User: What is the target, and where is its binding site?

Target sequence: MKKILTLLLLLTCSSFGYSQSAPSVQEEEAVKKLVIDTFQSLLSDYDSTKIDTYCTQDFILLEHGEVWNNDTIRYYITQALRNENRASRTNRFEFIKMEKSGDMIWVAYDNWATWTKDGEVVRKMHWLESVVAVKEEDTWKLKMMHSTRIANE

Starting binder sequence: GVELVFESDDVAIYVYRDIRKSFDGRVFEYIIIIIIEYLDEEDEEDGKRRVRVRVIVYRLDLNTGELELVDEYESDNEDFGWVVFDEFKYGPDR

The predicted pose of the binder on its target:
């Protein structure tokens, strides 16, 4: 009686462990790729058809006192495409931390953007950013991004 | 559109204003100031006057009246101010 109750209590205590876990290697790679591809497709290639591929319908981006949603992003992509002589943008990422809780993965990273035109760098920016990715069906999408601009050199 | 607000033999100053709305209803006016200074020196490659270009970006919160210096750039490239302006006018401030 006491041994069975003690074993049962140990089993129930085990099931109350932390819900937080590390993502698998495959999940890490998928979410890192999601971040990289989102910036490449939306903010370098200006492909608005990819918004729903990478972002949830209720995606929001918080930066510098502004709140953006998917319609905001679509508007800016449309405006950027009107500039036929626009500089080419590339981004570089250094991932700082990634944690999984249930069906959500939180990621923190550094993001550097460089704009070039005719072989010359014409603009640089640097952010510390975090995102929440969620799994919809069998694919990861961004649900939220928060960005802090880092003062430049 | 972009307005020329000052011009001399050595300096041109342009201003651009753009109103942007945040999804949550906050309203900002972005003010871009492009200052082109033409130096006495000439560029050895093309013989044109060398330049110093500054681009200054302010944000005015139209709800509170607060003015913030958002960004500042400097370059010796003649086209720099217009490239930054075009990226600002047509693209996100990211």
């Amino acid at each position: 009686m006491k041994k069975i109750l003690t074993l049962l209590l140990l089993l129930t205590c085990s099931s109350f462990g932390y819900s937080q876990s590390a993502p698998s290697v495959q999940e890490e790679e998928a979410v890192k790729k999601l971040v990289i591809d989102t910036f490449q497709s939306l903010l370098s290639d200006y492909d608005s058809t990819k918004i729903d591929t990478y972002c949830t319908q209720d995606f929001i981006l918080l930066e510098h006192g502004e709140v953006w949603n998917n319609d905001t992003i679509r508007y800016y992509i449309t405006q950027a495409l009107r500039n036929e002589n626009r500089a080419s943008r590339t981004n570089r990422f250094e991932f700082i931390k990634m944690e999984k809780s249930g069906d959500m993965i939180w990621v923190a990273y550094d993001n550097w953007a460089t704009w070039t035109k005719d072989g010359e760098v014409v603009r640089k920016m640097h952010w510390l950013e975090s995102v929440v990715a969620v799994k919809e069906e069998d694919t990861w999408k961004l649900k939220m991004m928060h960005s802090t601009r880092i003062a430049n050199e | 559109g972009v307005e020329l607000v000052f011009e001399s033999d050595d300096v041109a100053i342009y201003v651009y204003r753009d109103i942007r709305k945040s999804f949550d209803g906050r309203v900002f006016e972005y003010i871009i100031i492009i200052i082109i200074e033409y130096l006495d020196e000439e560029d050895e490659e093309d013989g044109k006057r060398r330049v110093r270009v500054r681009v200054i970006v302010y944000r005015l919160d139209l709800n509170t009246g607060e003015l913030e210096l958002v960004d500042e750039y400097e370059s010796d490239n003649e086209d720099f101010g217009w490239v930054v302006f075009d990226e600002f006018k047509y693209g996100p401030d990211r």

Expert: The target is a nuclear transport factor 2 family protein from Reichenbachiella sp. The site for this 94-residue minibinder spans helices bearing Leu43 and Tyr76, strands bearing Val67 and Arg123, and nearby loops. Every structure and binding outcome here is computed by a prediction model, and none is measured.

User: What do the binder mutations G81A and D86Q do?

Expert: Both sit in the binder's helix, with no reliable earlier contacts because the starting complex is uncertain. The pair brings a large predicted gain and becomes the working design. Ala81 has no consistent partner, and Gln86 only grazes target Asn83 and Asn85. Contacts explain little, though both new residues generally favor a helix.

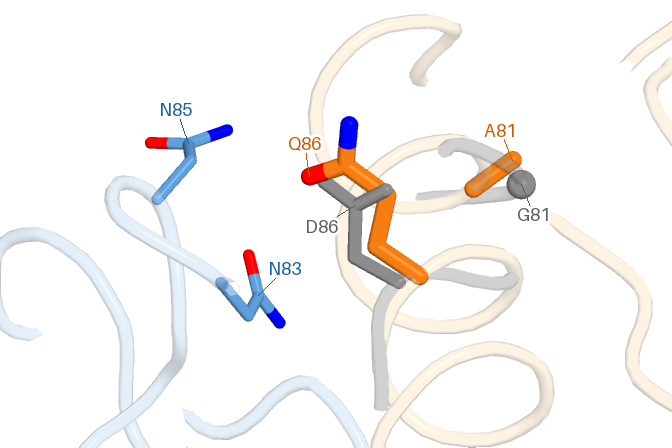
G81A and D86Q near target Asn83 and Asn85, with old side chains gray, new ones orange and target residues blue. Here and below, any dashes link polar atoms that lie close in one sampled model; the description keeps to bonds found in a majority of the models.

User: What about S22T and V83S?

Expert: Strand residue Ser22 hydrogen-bonds to the backbone of target Val67, and helical Val83 rests against target Lys117. Computed binding goes down sharply, leaving no reliable placement. Branching at 22 or lost nonpolar surface at 83 could be responsible.

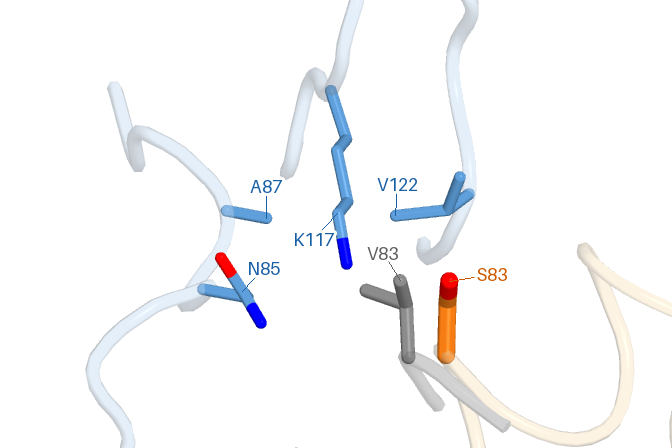
V83S with target Lys117 and Val122.

User: And V83A with E87D?

Expert: Val83 touches target Lys117, while Glu87, a turn along, hydrogen-bonds to the target's Ala87 backbone and meets its Trp115. The predicted loss is large, and the binder's position becomes uncertain. The shorter side chains may fail to reach their partners.

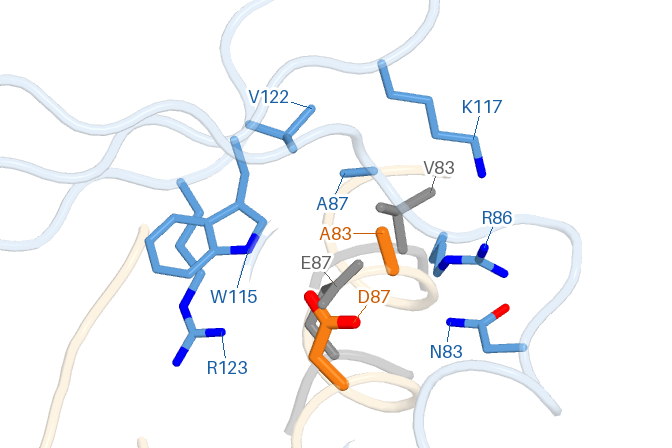
V83A and E87D with target Ala87, Trp115 and Lys117.

User: How do F80N and R94T fare?

Expert: Helical Phe80 lies against target Glu120 and Val122. Terminal Arg94 has contacts including target Leu61, Trp68 and Trp127, and salt bridges to Glu63 and Glu129. This design is predicted to bind more tightly and becomes the working design. Asn80 hydrogen-bonds to target Glu120 and Thr94 to target Glu129, so either may help by giving an acid a polar partner.

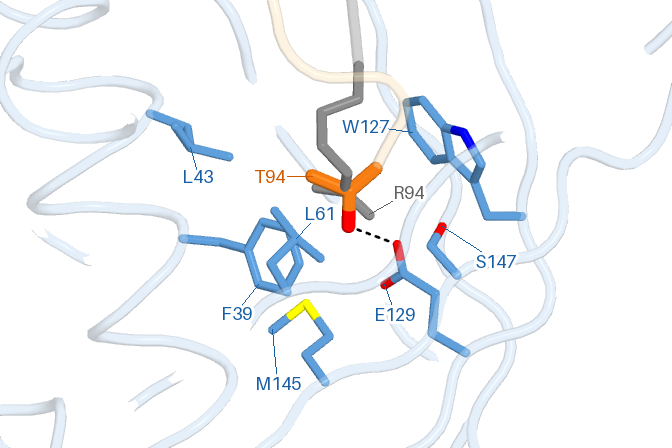
R94T with target Leu61, Trp127 and Glu129.

User: What happens with R59Y, V70S and G91L?

Expert: Strand residue Arg59 forms a salt bridge with target Glu66 and bonds to the His64 backbone. Val70 and Gly91 only brush the target. The trio is predicted to destabilize the complex greatly. Tyr59 hydrogen-bonds to target Glu66, Ser70's backbone bonds to target Arg149, and Leu91 reaches target Tyr46, Tyr76 and Ala80. Losing the salt bridge and the hydrogen bonds to target Val67 may outweigh these additions.

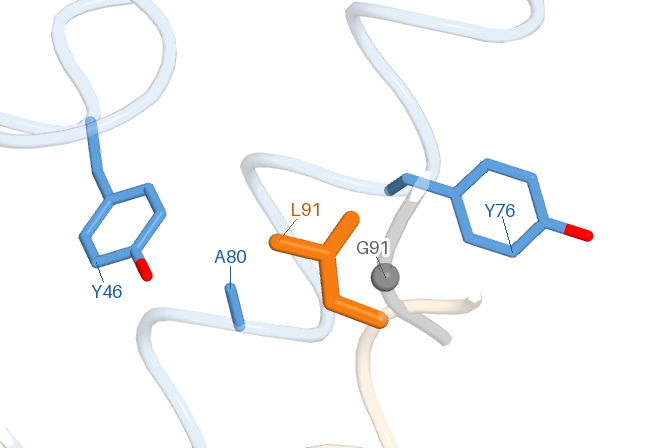
G91L with target Tyr46, Tyr76 and Ala80.

User: What about F88W, P92L and T94R?

Expert: Helical Phe88 touches target Arg123. In the tail, Pro92 meets target Leu43, Trp68 and Tyr76, and Thr94 meets target Leu61, Arg89 and Glu129. Computed binding goes up, making this the working design. Leu92 keeps proline's partners and adds target Tyr46, Ile77 and Ala80. Arg94 regains its salt bridge to target Glu63, while Trp88 hardly reaches Arg123. Better filling of a hydrophobic patch is a plausible reason, though no mutation is isolated.

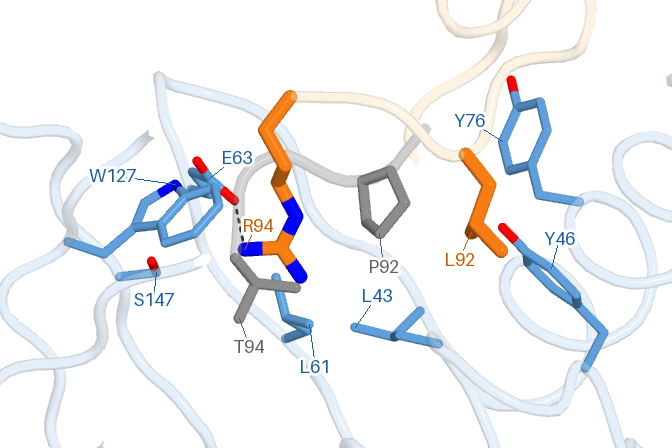
P92L and T94R with target Leu43, Tyr46, Glu63 and Tyr76, the old binder overlaid on the new pose.

User: And D46T with L92P?

Expert: Loop residue Asp46 has no lasting target contact, while Leu92 occupies that hydrophobic patch. The design is predicted to bind far more weakly. Thr46 also lacks a partner, and Pro92 packs only against target Trp68 and Tyr76, adding a backbone bond to Arg123. Reduced packing may contribute, as may binder Asp71 losing its salt bridge to target Arg123.

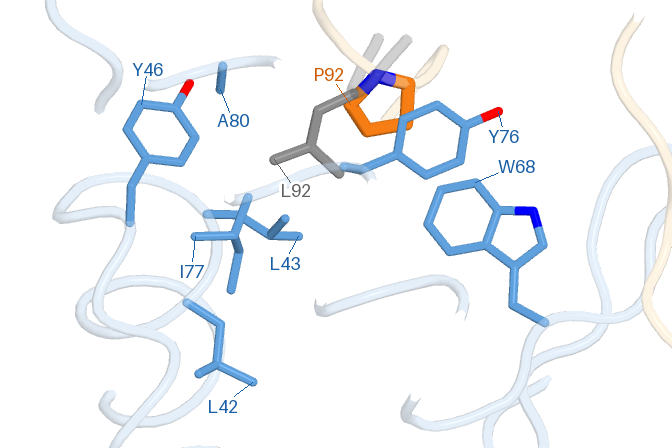
L92P with target Leu43, Trp68 and Tyr76.

User: What do N80H and Y90R do?

Expert: Asn80 bonds to target Glu120, and Tyr90, also helical, lies against target Gln79, Arg82 and Asn83. The result is a predicted loss. His80 keeps the bond, but Arg90 retains only Gln79, perhaps because its charge is unwelcome near target Arg82.

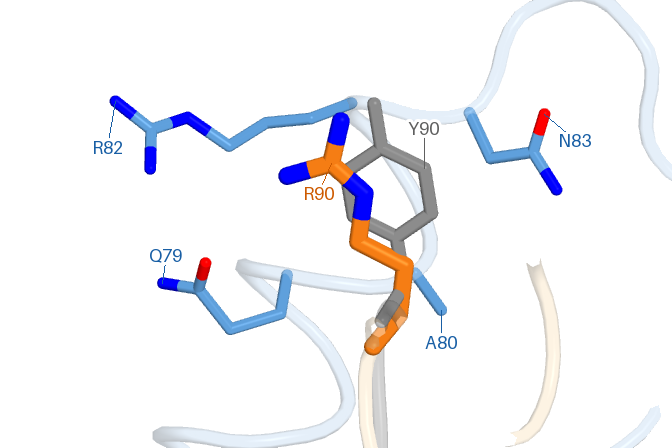
Y90R with target Gln79, Arg82 and Asn83.

User: How about F28Y and D71Y?

Expert: In the binder's strands, Phe28 touches target Glu66, and Asp71 forms salt bridges with target Arg123 and Arg149. Computed binding falls steeply. Tyr28 adds a bond to the backbone of target Gly65, but Tyr71 merely leans on Arg123. Removing the acid between these arginines is a likely cost.

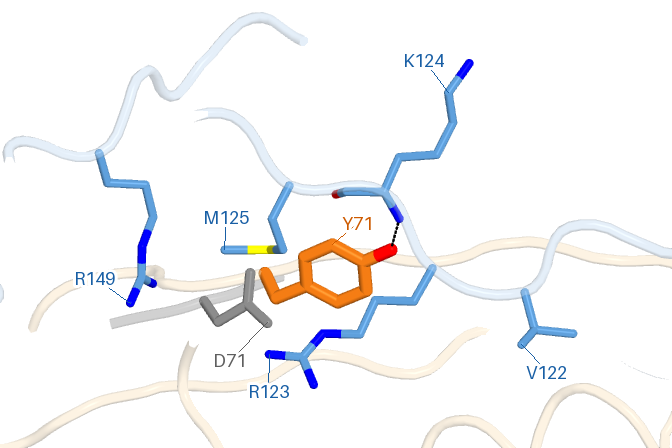
D71Y with target Arg123 and Arg149.

User: And E68L with Y90R?

Expert: Strand residue Glu68 hydrogen-bonds to target His64, and Tyr90 covers target Gln79, Arg82 and Asn83. A large predicted loss follows, with no dependable pose. The earlier design containing Y90R suffers less, hinting that Leu68 adds harm.

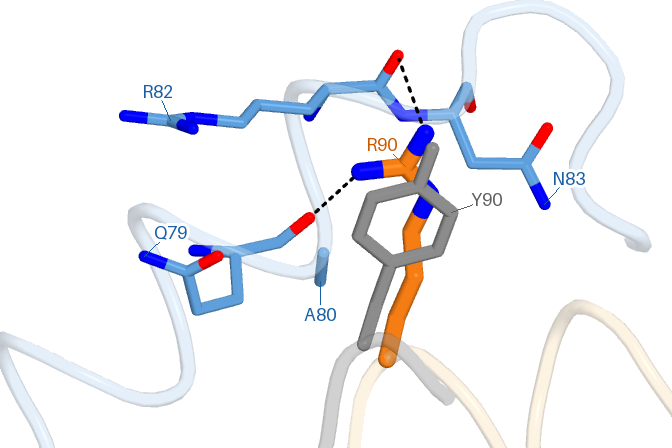
Y90R with target Gln79, Ala80, Arg82 and Asn83.

User: What about Y16S, F23A and L92P?

Expert: Tyr16 makes no steady contact, loop residue Phe23 pairs backbone to backbone with target Val67, and Leu92 fills the hydrophobic patch. Computed binding is essentially unchanged, so the working design stays. Ser16 has no partner, and Ala23 keeps the backbone bond, which evidently needs no ring. Pro92 again packs less, but binder Asp93 gains a salt bridge to target Arg123, possibly compensating.

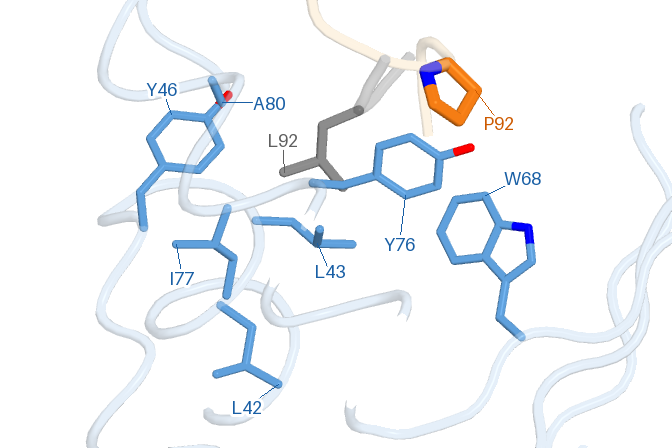
L92P with target Tyr46, Trp68 and Tyr76.

User: How do E68D and D71N fare?

Expert: Glu68 bonds to target His64, and Asp71 pairs with target Arg123 and Arg149. The mutations are predicted to destabilize the complex severely. Asp68 has no stable contact, and Asn71 only skims the arginines. Length at 68 and charge at 71 may both matter.

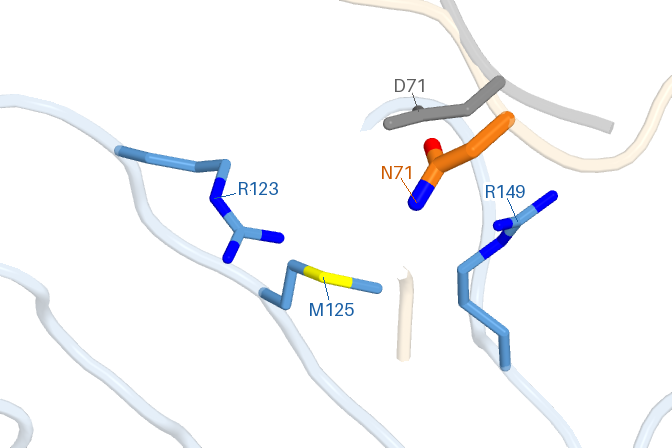
D71N with target Arg123, Met125 and Arg149.

User: And E68Q with Y90F?

Expert: Glu68 reaches target His64, while Tyr90 meets target Gln79, Arg82 and Asn83. This design is predicted to bind more weakly. Phe90 keeps tyrosine's partners but Gln68 loses His64, which points tentatively to position 68.

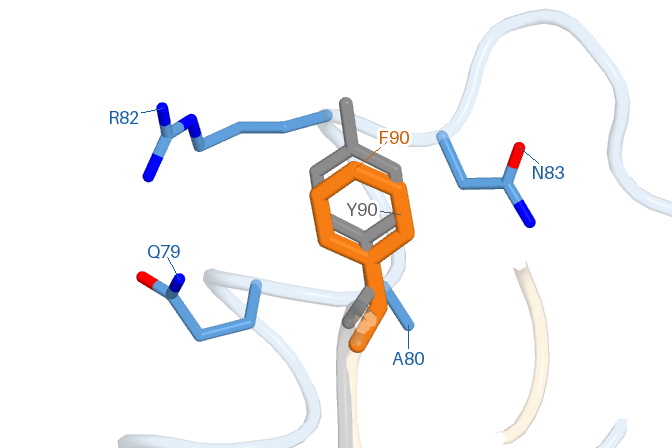
Y90F with target Gln79, Arg82 and Asn83.

User: What do F28W and Y73R do?

Expert: Phe28 touches target Glu66. Strand residue Tyr73 bonds to the target's Val122 backbone and lies against its Arg123. Computed binding drops greatly, and no trustworthy pose emerges. Tryptophan may crowd its surroundings, or Arg73 may repel target Arg123.

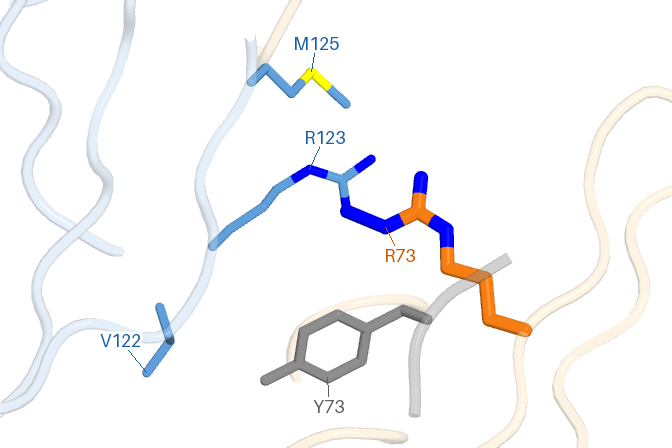
Y73R with target Val122, Arg123 and Met125.

User: What about E72A, Y90F and L92E?

Expert: Glu72's backbone bonds to target Arg123, Tyr90 lies by target Arg82, and Leu92 sits in the hydrophobic patch. Together the mutations give a predicted loss. Ala72 loses its contact, while Phe90 preserves the packing. Glu92 hydrogen-bonds to target Tyr46 and Asn83 but leaves Leu43, Trp68, Tyr76 and Ile77, suggesting that a charge suits this patch poorly.

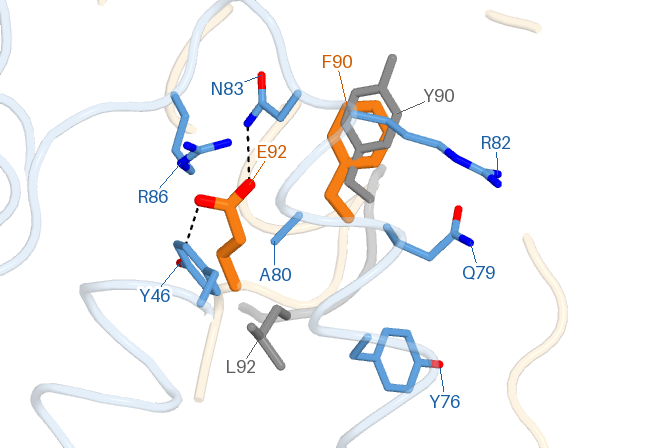
L92E and Y90F with target Tyr46, Tyr76 and Asn83.

User: And F23Y with Y90I?

Expert: Phe23 touches target Val67 and Asn69, and Tyr90 touches target Gln79, Arg82 and Asn83. Computed binding goes down. Tyr23 keeps the same contacts, whereas Ile90 trades target Arg82 for Ala80. A flat ring may cover this surface better than a branched chain.

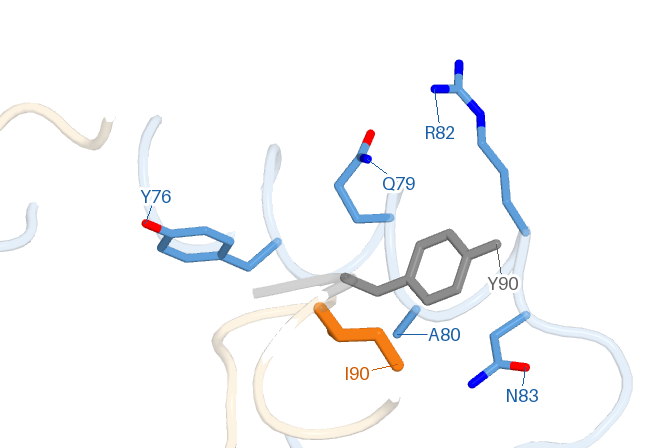
Y90I with target Gln79, Ala80 and Arg82.

User: How about R26K and Y90F?

Expert: Strand residue Arg26 bonds to the backbone of target Gly65, and Tyr90 rests on target Gln79, Arg82 and Asn83. Predicted binding holds about level, and the working design stays. Both replacements preserve those contacts. Tyrosine's hydroxyl therefore seems dispensable, strengthening the case against E68Q.

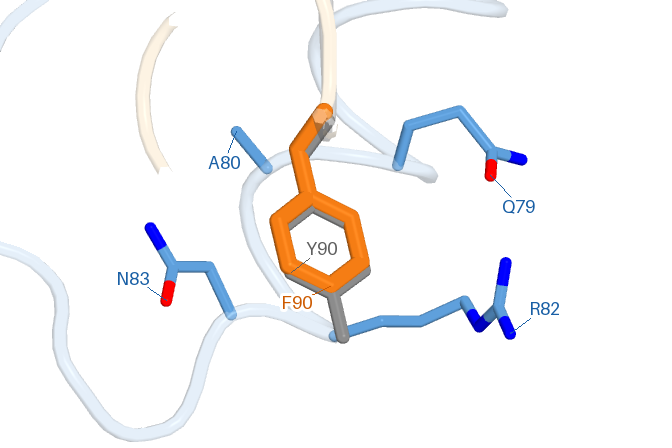
Y90F with target Gln79, Ala80, Arg82 and Asn83.

User: Which design is best overall?

Expert: The working design carrying F80N, G81A, D86Q, F88W and P92L, with Arg94 restored. It has a confidently modelled interface and is predicted to bind far more tightly than the start.

Final sequence: GVELVFESDDVAIYVYRDIRKSFDGRVFEYIIIIIIEYLDEEDEEDGKRRVRVRVIVYRLDLNTGELELVDEYESDNEDNAWVVFQEWKYGLDR

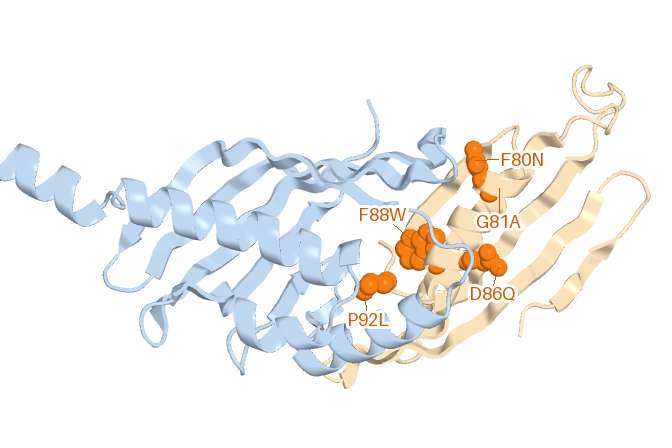
The final complex, with the target pale blue, the binder pale orange and side chains that differ from the start as orange spheres.

User: What does this target want from a binder?

Expert: The predictions favor matched charges and hydrogen bonds along the binder's strands: Asp71 against target Arg123 and Arg149, Arg59 against target Glu66, Glu68 reaching target His64, and Tyr73 beside target Val122. Binder positions 22 and 23 hold the backbone of target Val67.

In the helix and tail, they favor polar Asn80 near target Glu120, Val83 and Glu87 at full length, an aromatic ring at 90, and leucine at 92 in the hydrophobic patch, although proline is tolerated there in one combination.

They disfavor neutralizing 59, 68 or 71, shortening 68, 83 or 87, and placing arginine at 73 or 90 or glutamate at 92. Because the mutations come in groups, each of these preferences remains an inference.